User: The target is large ribosomal subunit protein uL29 from Synechocystis sp.

Target sequence: MALPNIADARKLGDEELATEILATKQRLFQLRFQQATRRPENPHEFKHARHRLAQLLTVERERQLENSPSEEA

Starting antibody Fv, numbered sequentially along each chain: VH: EVQLQQSGTVLARPGASVKMSCEASGYSGLEISYHWVKQRPGQGLEWIGAIYPLLGKTSYIQKFKGKAKLTAVTSTTSVYMELSSLTNEDSAVYYCTLFLIPSLEFYWGQGTLVTVSA VL: EIVLTQSPVTLSVTPGDSVSLSCRASRDVRGLLHWFQQTSHESPRLLIKYASELESGIPSRFSGSGSGTDFTLSINSVETEDFGMYFCQQVLEIPYTFGGGTKLEIK

Co-folded model of the target and the binder:
Amino acid sequence: MALPNIADARKLGDEELATEILATKQRLFQLRFQQATRRPENPHEFKHARHRLAQLLTVERERQLENSPSEEA
Amino acid sequence: EVQLQQSGTVLARPGASVKMSCEASGYSGLEISYHWVKQRPGQGLEWIGAIYPLLGKTSYIQKFKGKAKLTAVTSTTSVYMELSSLTNEDSAVYYCTLFLIPSLEFYWGQGTLVTVSA
Amino acid sequence: EIVLTQSPVTLSVTPGDSVSLSCRASRDVRGLLHWFQQTSHESPRLLIKYASELESGIPSRFSGSGSGTDFTLSINSVETEDFGMYFCQQVLEIPYTFGGGTKLEIK
Repeated sequence: MALPNIADARKLGDEELATEILATKQRLFQLRFQQATRRPENPHEFKHARHRLAQLLTVERERQLENSPSEEA
Repeated sequence: EVQLQQSGTVLARPGASVKMSCEASGYSGLEISYHWVKQRPGQGLEWIGAIYPLLGKTSYIQKFKGKAKLTAVTSTTSVYMELSSLTNEDSAVYYCTLFLIPSLEFYWGQGTLVTVSA
Repeated sequence: EIVLTQSPVTLSVTPGDSVSLSCRASRDVRGLLHWFQQTSHESPRLLIKYASELESGIPSRFSGSGSGTDFTLSINSVETEDFGMYFCQQVLEIPYTFGGGTKLEIK
């Protein structure tokens, strides 16, 4: 699976973004469990999932910062 | 090739419940959300809520909490909406829509007409 | 809840005219705005997604523009099949609300 670009993550509504973050965290947990109990079948999948999660979390943080402008920089 | 098929027209009495279905075919996406939309005759579109079958998550607009219930079965290809305590205000066409990730594709079902009459 | 206000409510035109329909959001929707056409009792038809992306199979006379809170659907040289209702929808924040619609009717 190709890594998603951040532009595609920015096309998710808040609810879909939250759902995708949760789904990706669950996938990473499953992959960590596989590594601990057997030889990895798709070693690049773990790296791709971490990258996807980082992109999703970046978009989430961007929206949080823009929605809370009251804090002094 | 991606298609949404909704169940047929429903005639119901006030106070009854109705359960309508939406079935998706022709896709292989990993993350799926279904969204339901109400349209009364001659009126605009009203978003009801969403179900995310893989995570078992639902979200509703406040107006439809307690009125609508979204469920999914076994696979992610079939979802249902149940409307309870029907009144004349529930007479409408109800659309099922599908959103696929990562392709960012949207699909609309043909709608289910619900008529509530005394 | 993000409120979408469409204007005008009704727009009467002659085939061949070019028109612009407005959708204004009560808050910034980050370009997560779609335009739909409904010309019969059939389900709405997606025209423009993400403010400006023309949906596959939609004629190029349709275009979308705008950002932030102000969005425009443009139809260059209206054809007879274009008469009907046009709705905008924001998909940033639940509830994913629709505008009240603009009726495009023949003069």

Expert: All structures and changes in binding described here are computed predictions, not laboratory measurements.

User: VL Y96 packs against target E16 and hydrogen-bonds to it. What does Y96K do?

Expert: It is favored by the calculation. Lysine forms a salt bridge with E16, and pairing opposite charges probably outweighs the lost contacts, including VH L55 with target L22 and VL Y50 with the target K11 backbone. This mutant becomes the parent.

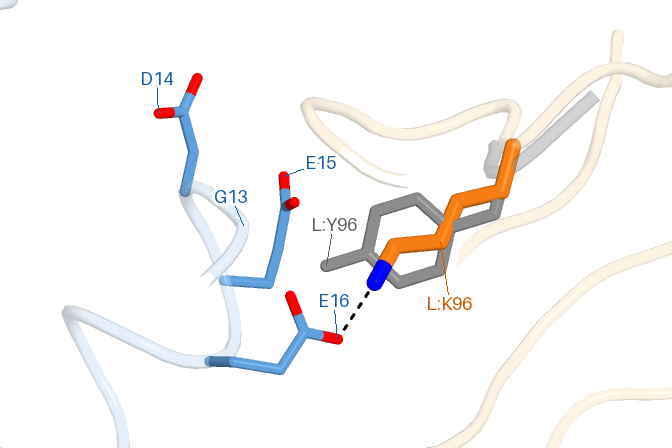
VL Y96K beside target D14, E15 and E16, with the old side chain gray, the new one orange and target residues blue. Only one of the repeated predictions is pictured each time, with dashes for its possible hydrogen bonds; the description keeps to bonds found in a majority of the models.

User: VL L32 rests against target K11. How does L32V fare?

Expert: The predicted effect is negative. Valine still touches K11, so the contacts offer no clear explanation, though a shorter side chain may fill the space less well.

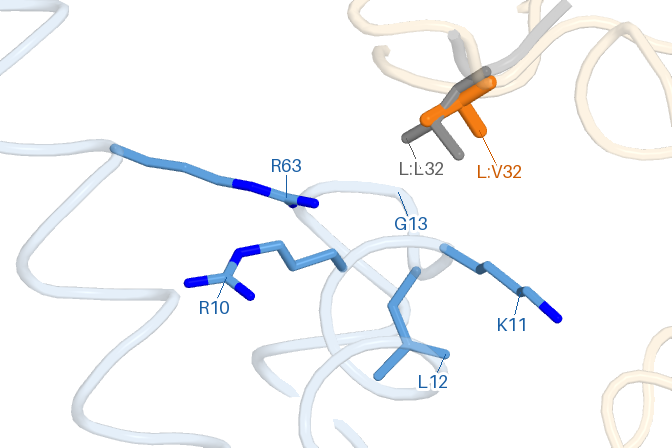
VL L32V with target R10, K11 and R63.

User: What about replacing that leucine against K11 with tyrosine, VL L32Y?

Expert: The calculation strongly disfavors it. Tyrosine hydrogen-bonds to target R63 and the R10 backbone, but no longer packs on K11. VL L92 also loses its backbone hydrogen bond with target D14, and VL R30 its packing on R63. The ring seems too bulky to fit without disturbing its neighbors.

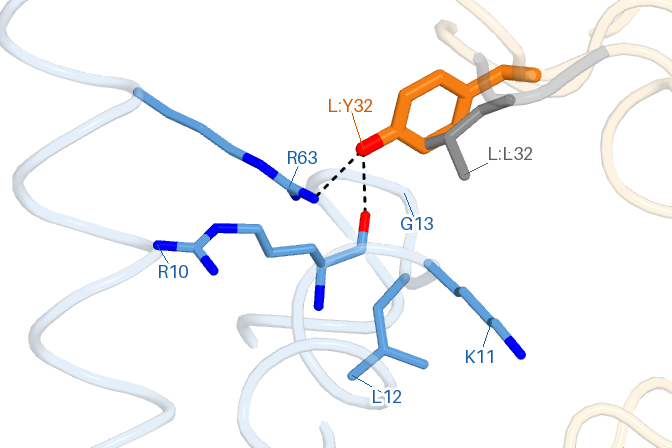
VL L32Y with target R10, K11 and R63.

User: VH L54 lies against target T19, L22 and A23. What happens with L54M?

Expert: The prediction is essentially unchanged. Methionine covers the same residues, suggesting that either hydrophobic side chain suits this stretch of helix. The parent keeps leucine.

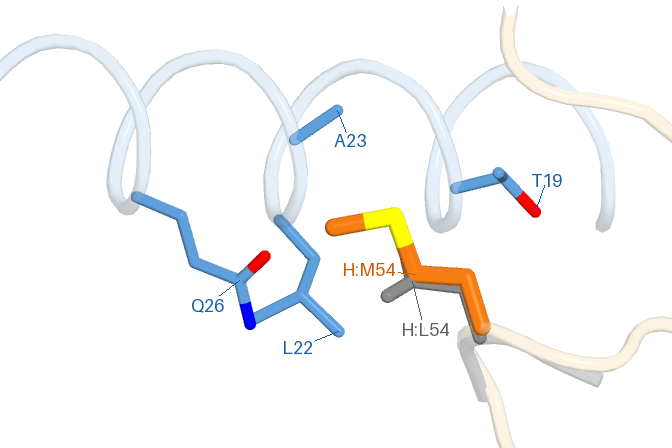
VH L54M with target T19, L22 and A23.

User: VH Y52 packs on target E15 and E16 and hydrogen-bonds to E16. And Y52Q?

Expert: This mutant is disfavored. Glutamine trades those contacts for a hydrogen bond to target T19. Nearby, VH L54 loses target T19 and A23, and VH L55 loses target A18, so the tyrosine's packing may help seat the whole loop.

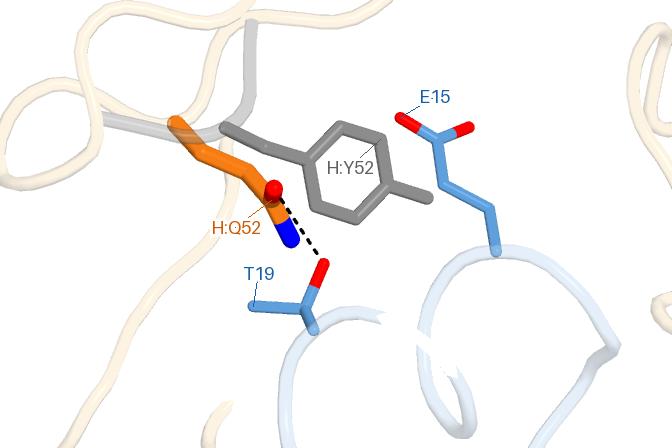
VH Y52Q with target E15 and T19, the old binder laid onto the new pose.

User: VL E93 sits near target D14, another negative charge. What comes of E93R?

Expert: The predicted effect is neutral. Arginine packs on D14 and forms a salt bridge with it, and the VL I94 backbone gains a hydrogen bond to target E15. However, VH K57 loses its salt bridge with E15, which may cancel the gains. The parent stays.

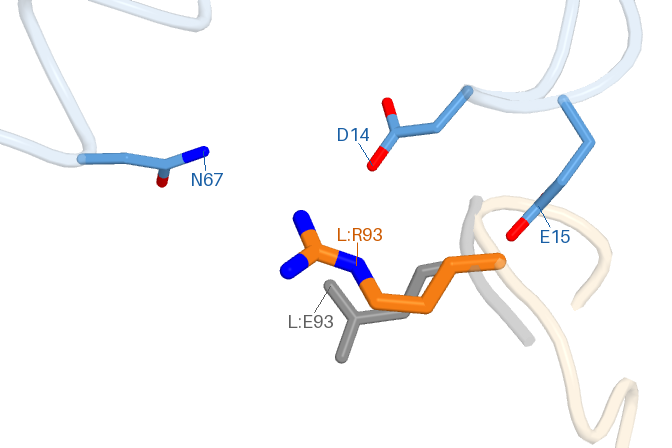
VL E93R with target D14 and E15.

User: VL Y50 leans on target K11. How does Y50D compare?

Expert: It comes out level with the parent and is not kept. Aspartate touches K11 without forming a salt bridge. The aromatic ring appears dispensable here.

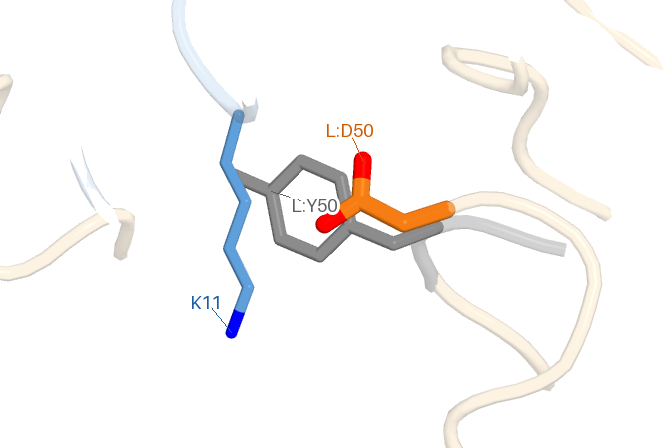
VL Y50D with target K11.

User: Back at VH Y52, which contacts target E15 and E16, what does Y52I give?

Expert: The calculation shows no real preference. Isoleucine packs on target E15 and T19, while VH S33 gains a hydrogen bond to E16 and VH I101 packs on target L12. Retained packing and the substitute hydrogen bond plausibly make up for the tyrosine, which remains in the parent.

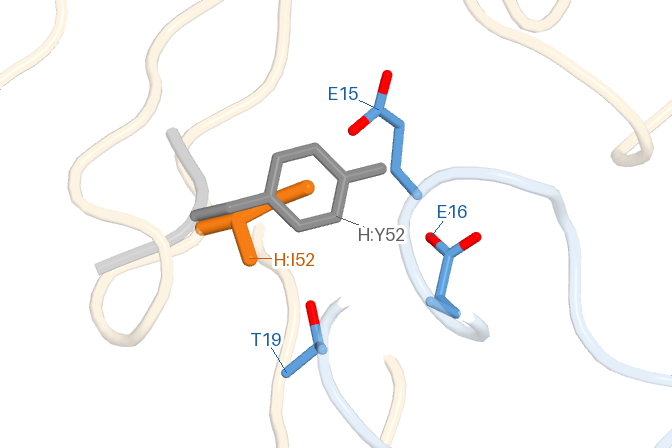
VH Y52I with target E15, E16 and T19.

User: In the parent, VH L104 packs on target K11. What about L104R?

Expert: The predicted effect is negligible. Arginine packs on target D8 and L12 and forms a salt bridge with target E20, but approaches the positive target R52. Target E15 also switches its salt bridge from VH K57 to VL K96. Gains and costs seem to balance, and leucine stays.

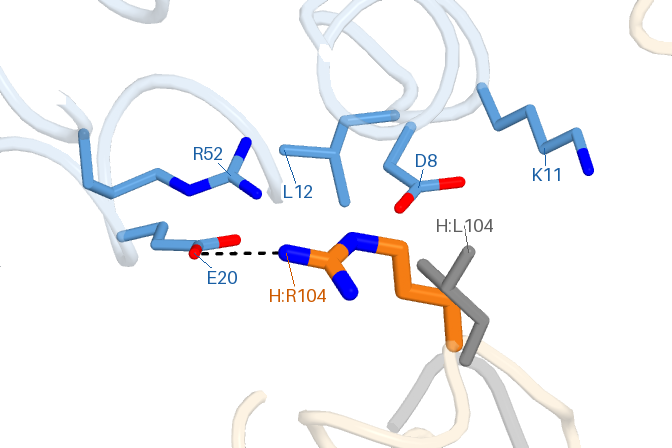
VH L104R with target D8, K11, L12, E20 and R52.

User: VH L55 touches target A18 and T19. What follows from L55G?

Expert: The calculation is indifferent. Glycine makes no lasting contact with the target, which suggests that the leucine's packing contributes little. The parent is unchanged.

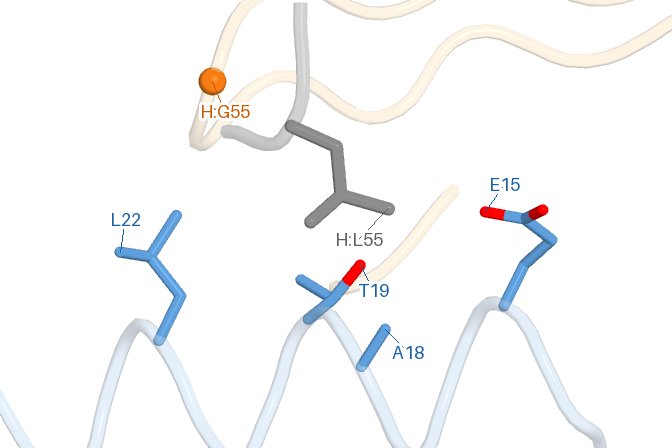
VH L55G with target A18, T19 and L22.

User: What if VH Y52, against target E15 and E16, becomes asparagine in Y52N?

Expert: The predicted effect is negative. Asparagine only grazes target T19, and VH L54 and L55 lose the same contacts as with glutamine. New packing by VH I101 on target L12 and VL L92 on target D14 apparently cannot compensate.

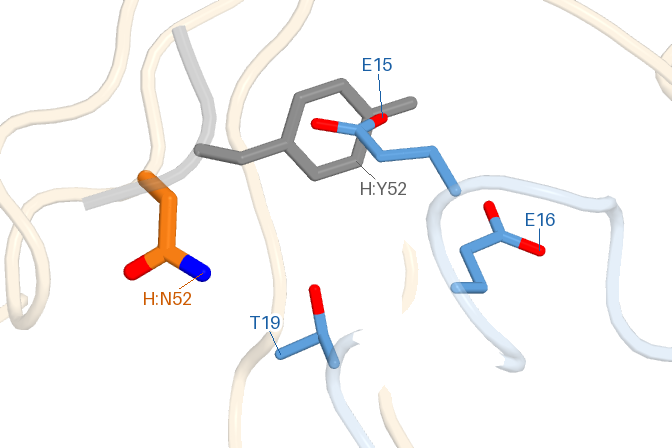
VH Y52N with target E15, E16 and T19.

User: And valine in place of that tyrosine on E15 and E16, VH Y52V?

Expert: It is disfavored by the calculation. Valine reaches only target T19, while VH L54 loses target A23 and VH L55 loses target A18. Given the isoleucine result, hydrophobic character alone seems insufficient: the side chain probably has to reach and pack against E15.

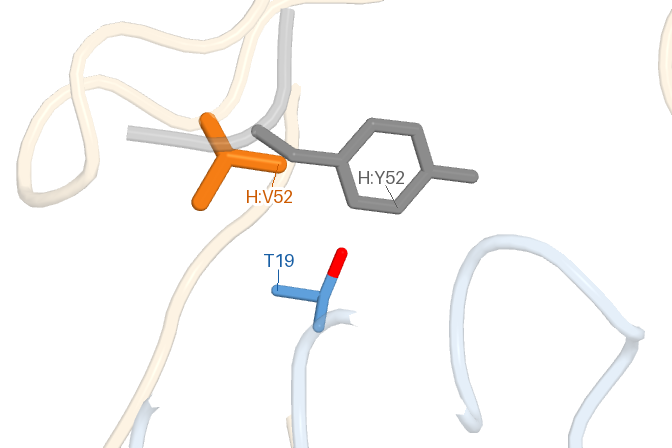
VH Y52V with target T19, the old binder laid onto the new pose.

User: Returning to VH L55, on target A18 and T19, how does L55I do?

Expert: It is neither favored nor disfavored. Isoleucine packs on target T19 and L22 instead. Together with glycine, it points to a tolerant position, and leucine is retained.

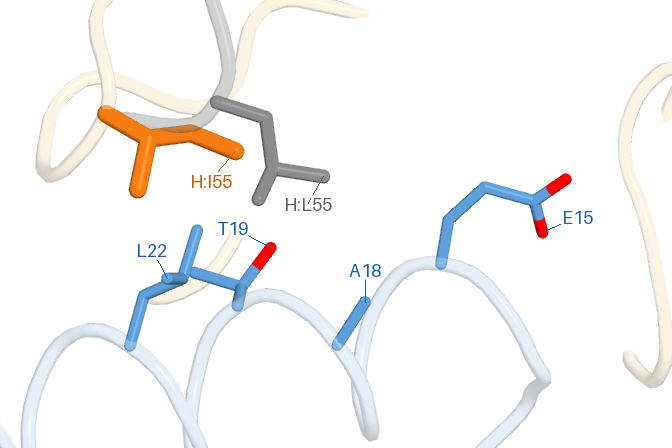
VH L55I with target A18, T19 and L22.

User: VL I94 packs against target E15. What is the effect of I94S?

Expert: There is no appreciable predicted change. Serine hydrogen-bonds to E15 through its side chain and backbone, and VL K96 gains a salt bridge with E15. These polar contacts seem worth about as much as the packing they replace, so the parent stands.

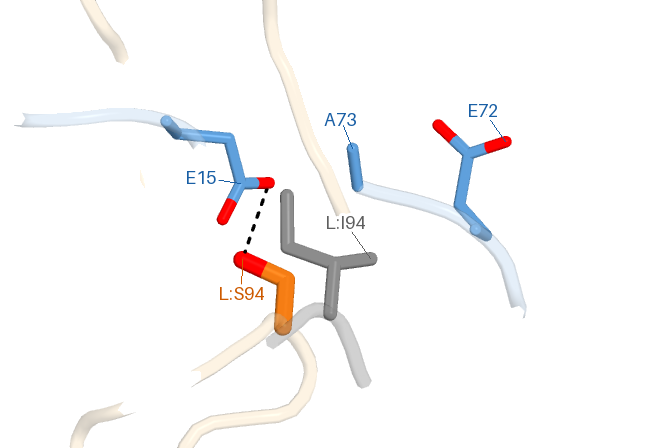
VL I94S with target E15, E72 and A73.

User: VL E53 forms a salt bridge with target K11. What about E53D?

Expert: The calculation treats the two about equally. Aspartate keeps the salt bridge, so the shorter reach is apparently enough. The mutation is not carried forward.

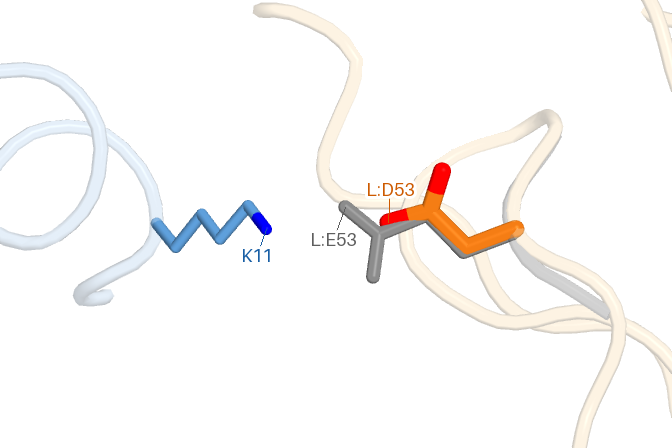
VL E53D with target K11.

User: VH P102 makes only glancing contact with target E20 and R52. What does P102T do?

Expert: The predicted effect is positive. Threonine hydrogen-bonds to E20 through both its side chain and its backbone. Proline has neither a hydroxyl nor a backbone NH, so supplying donors for this carboxylate is the likely reason. The mutation is kept.

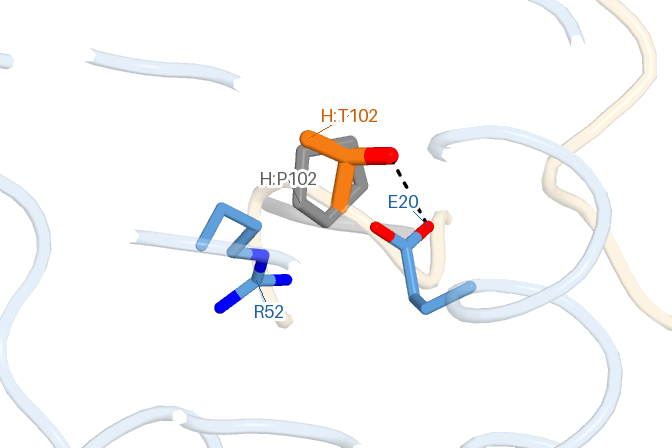
VH P102T with target E20 and R52.

User: Which design is best overall?

Expert: The one carrying VL Y96K and VH P102T. The calculation favors it over the start and models its interface with confidence.

Final sequences: VH: EVQLQQSGTVLARPGASVKMSCEASGYSGLEISYHWVKQRPGQGLEWIGAIYPLLGKTSYIQKFKGKAKLTAVTSTTSVYMELSSLTNEDSAVYYCTLFLITSLEFYWGQGTLVTVSA VL: EIVLTQSPVTLSVTPGDSVSLSCRASRDVRGLLHWFQQTSHESPRLLIKYASELESGIPSRFSGSGSGTDFTLSINSVETEDFGMYFCQQVLEIPKTFGGGTKLEIK

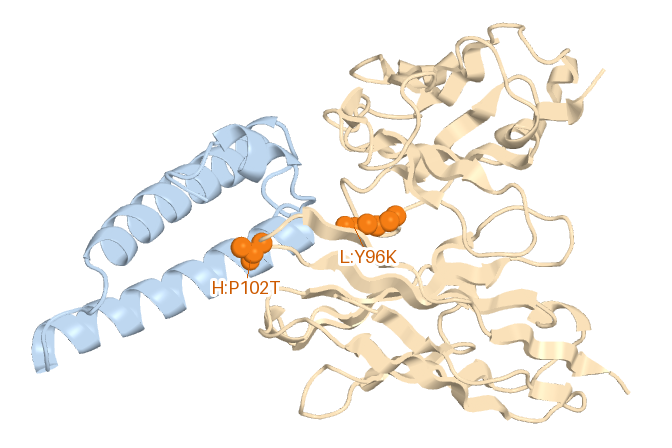
The whole final complex, with the target pale blue, the binder pale orange and side chains that differ from the start as orange spheres.

User: What does this target want from a binder?

Expert: The predictions favor well-placed partners for the glutamates on the target helix running through E15, E16 and E20. That means a positive side chain at VL 96 for E16, and a residue at VH 102 that can donate hydrogen bonds to E20, as threonine does. VH 52 does best with a side chain that packs on E15, either tyrosine or isoleucine, and VL 32 prefers leucine against target K11.

Around these, VH L54 covers target T19, L22 and A23, VH F99 and I101 pack on E16, and salt bridges join VH K57 to E15, VL E53 to K11 and VL R30 to target E66. Of these supporting positions, only VH 54 and VL 53 are varied, and both accept a similar residue. VH 55 and 104 and VL 50, 93 and 94 tolerate quite different side chains without predicted gain.

The predictions argue against glutamine, asparagine or valine at VH 52, and against valine or especially tyrosine at VL 32. They also give no reward for a new salt bridge at VL 93 or VH 104, where it comes with the loss of the one made by VH K57.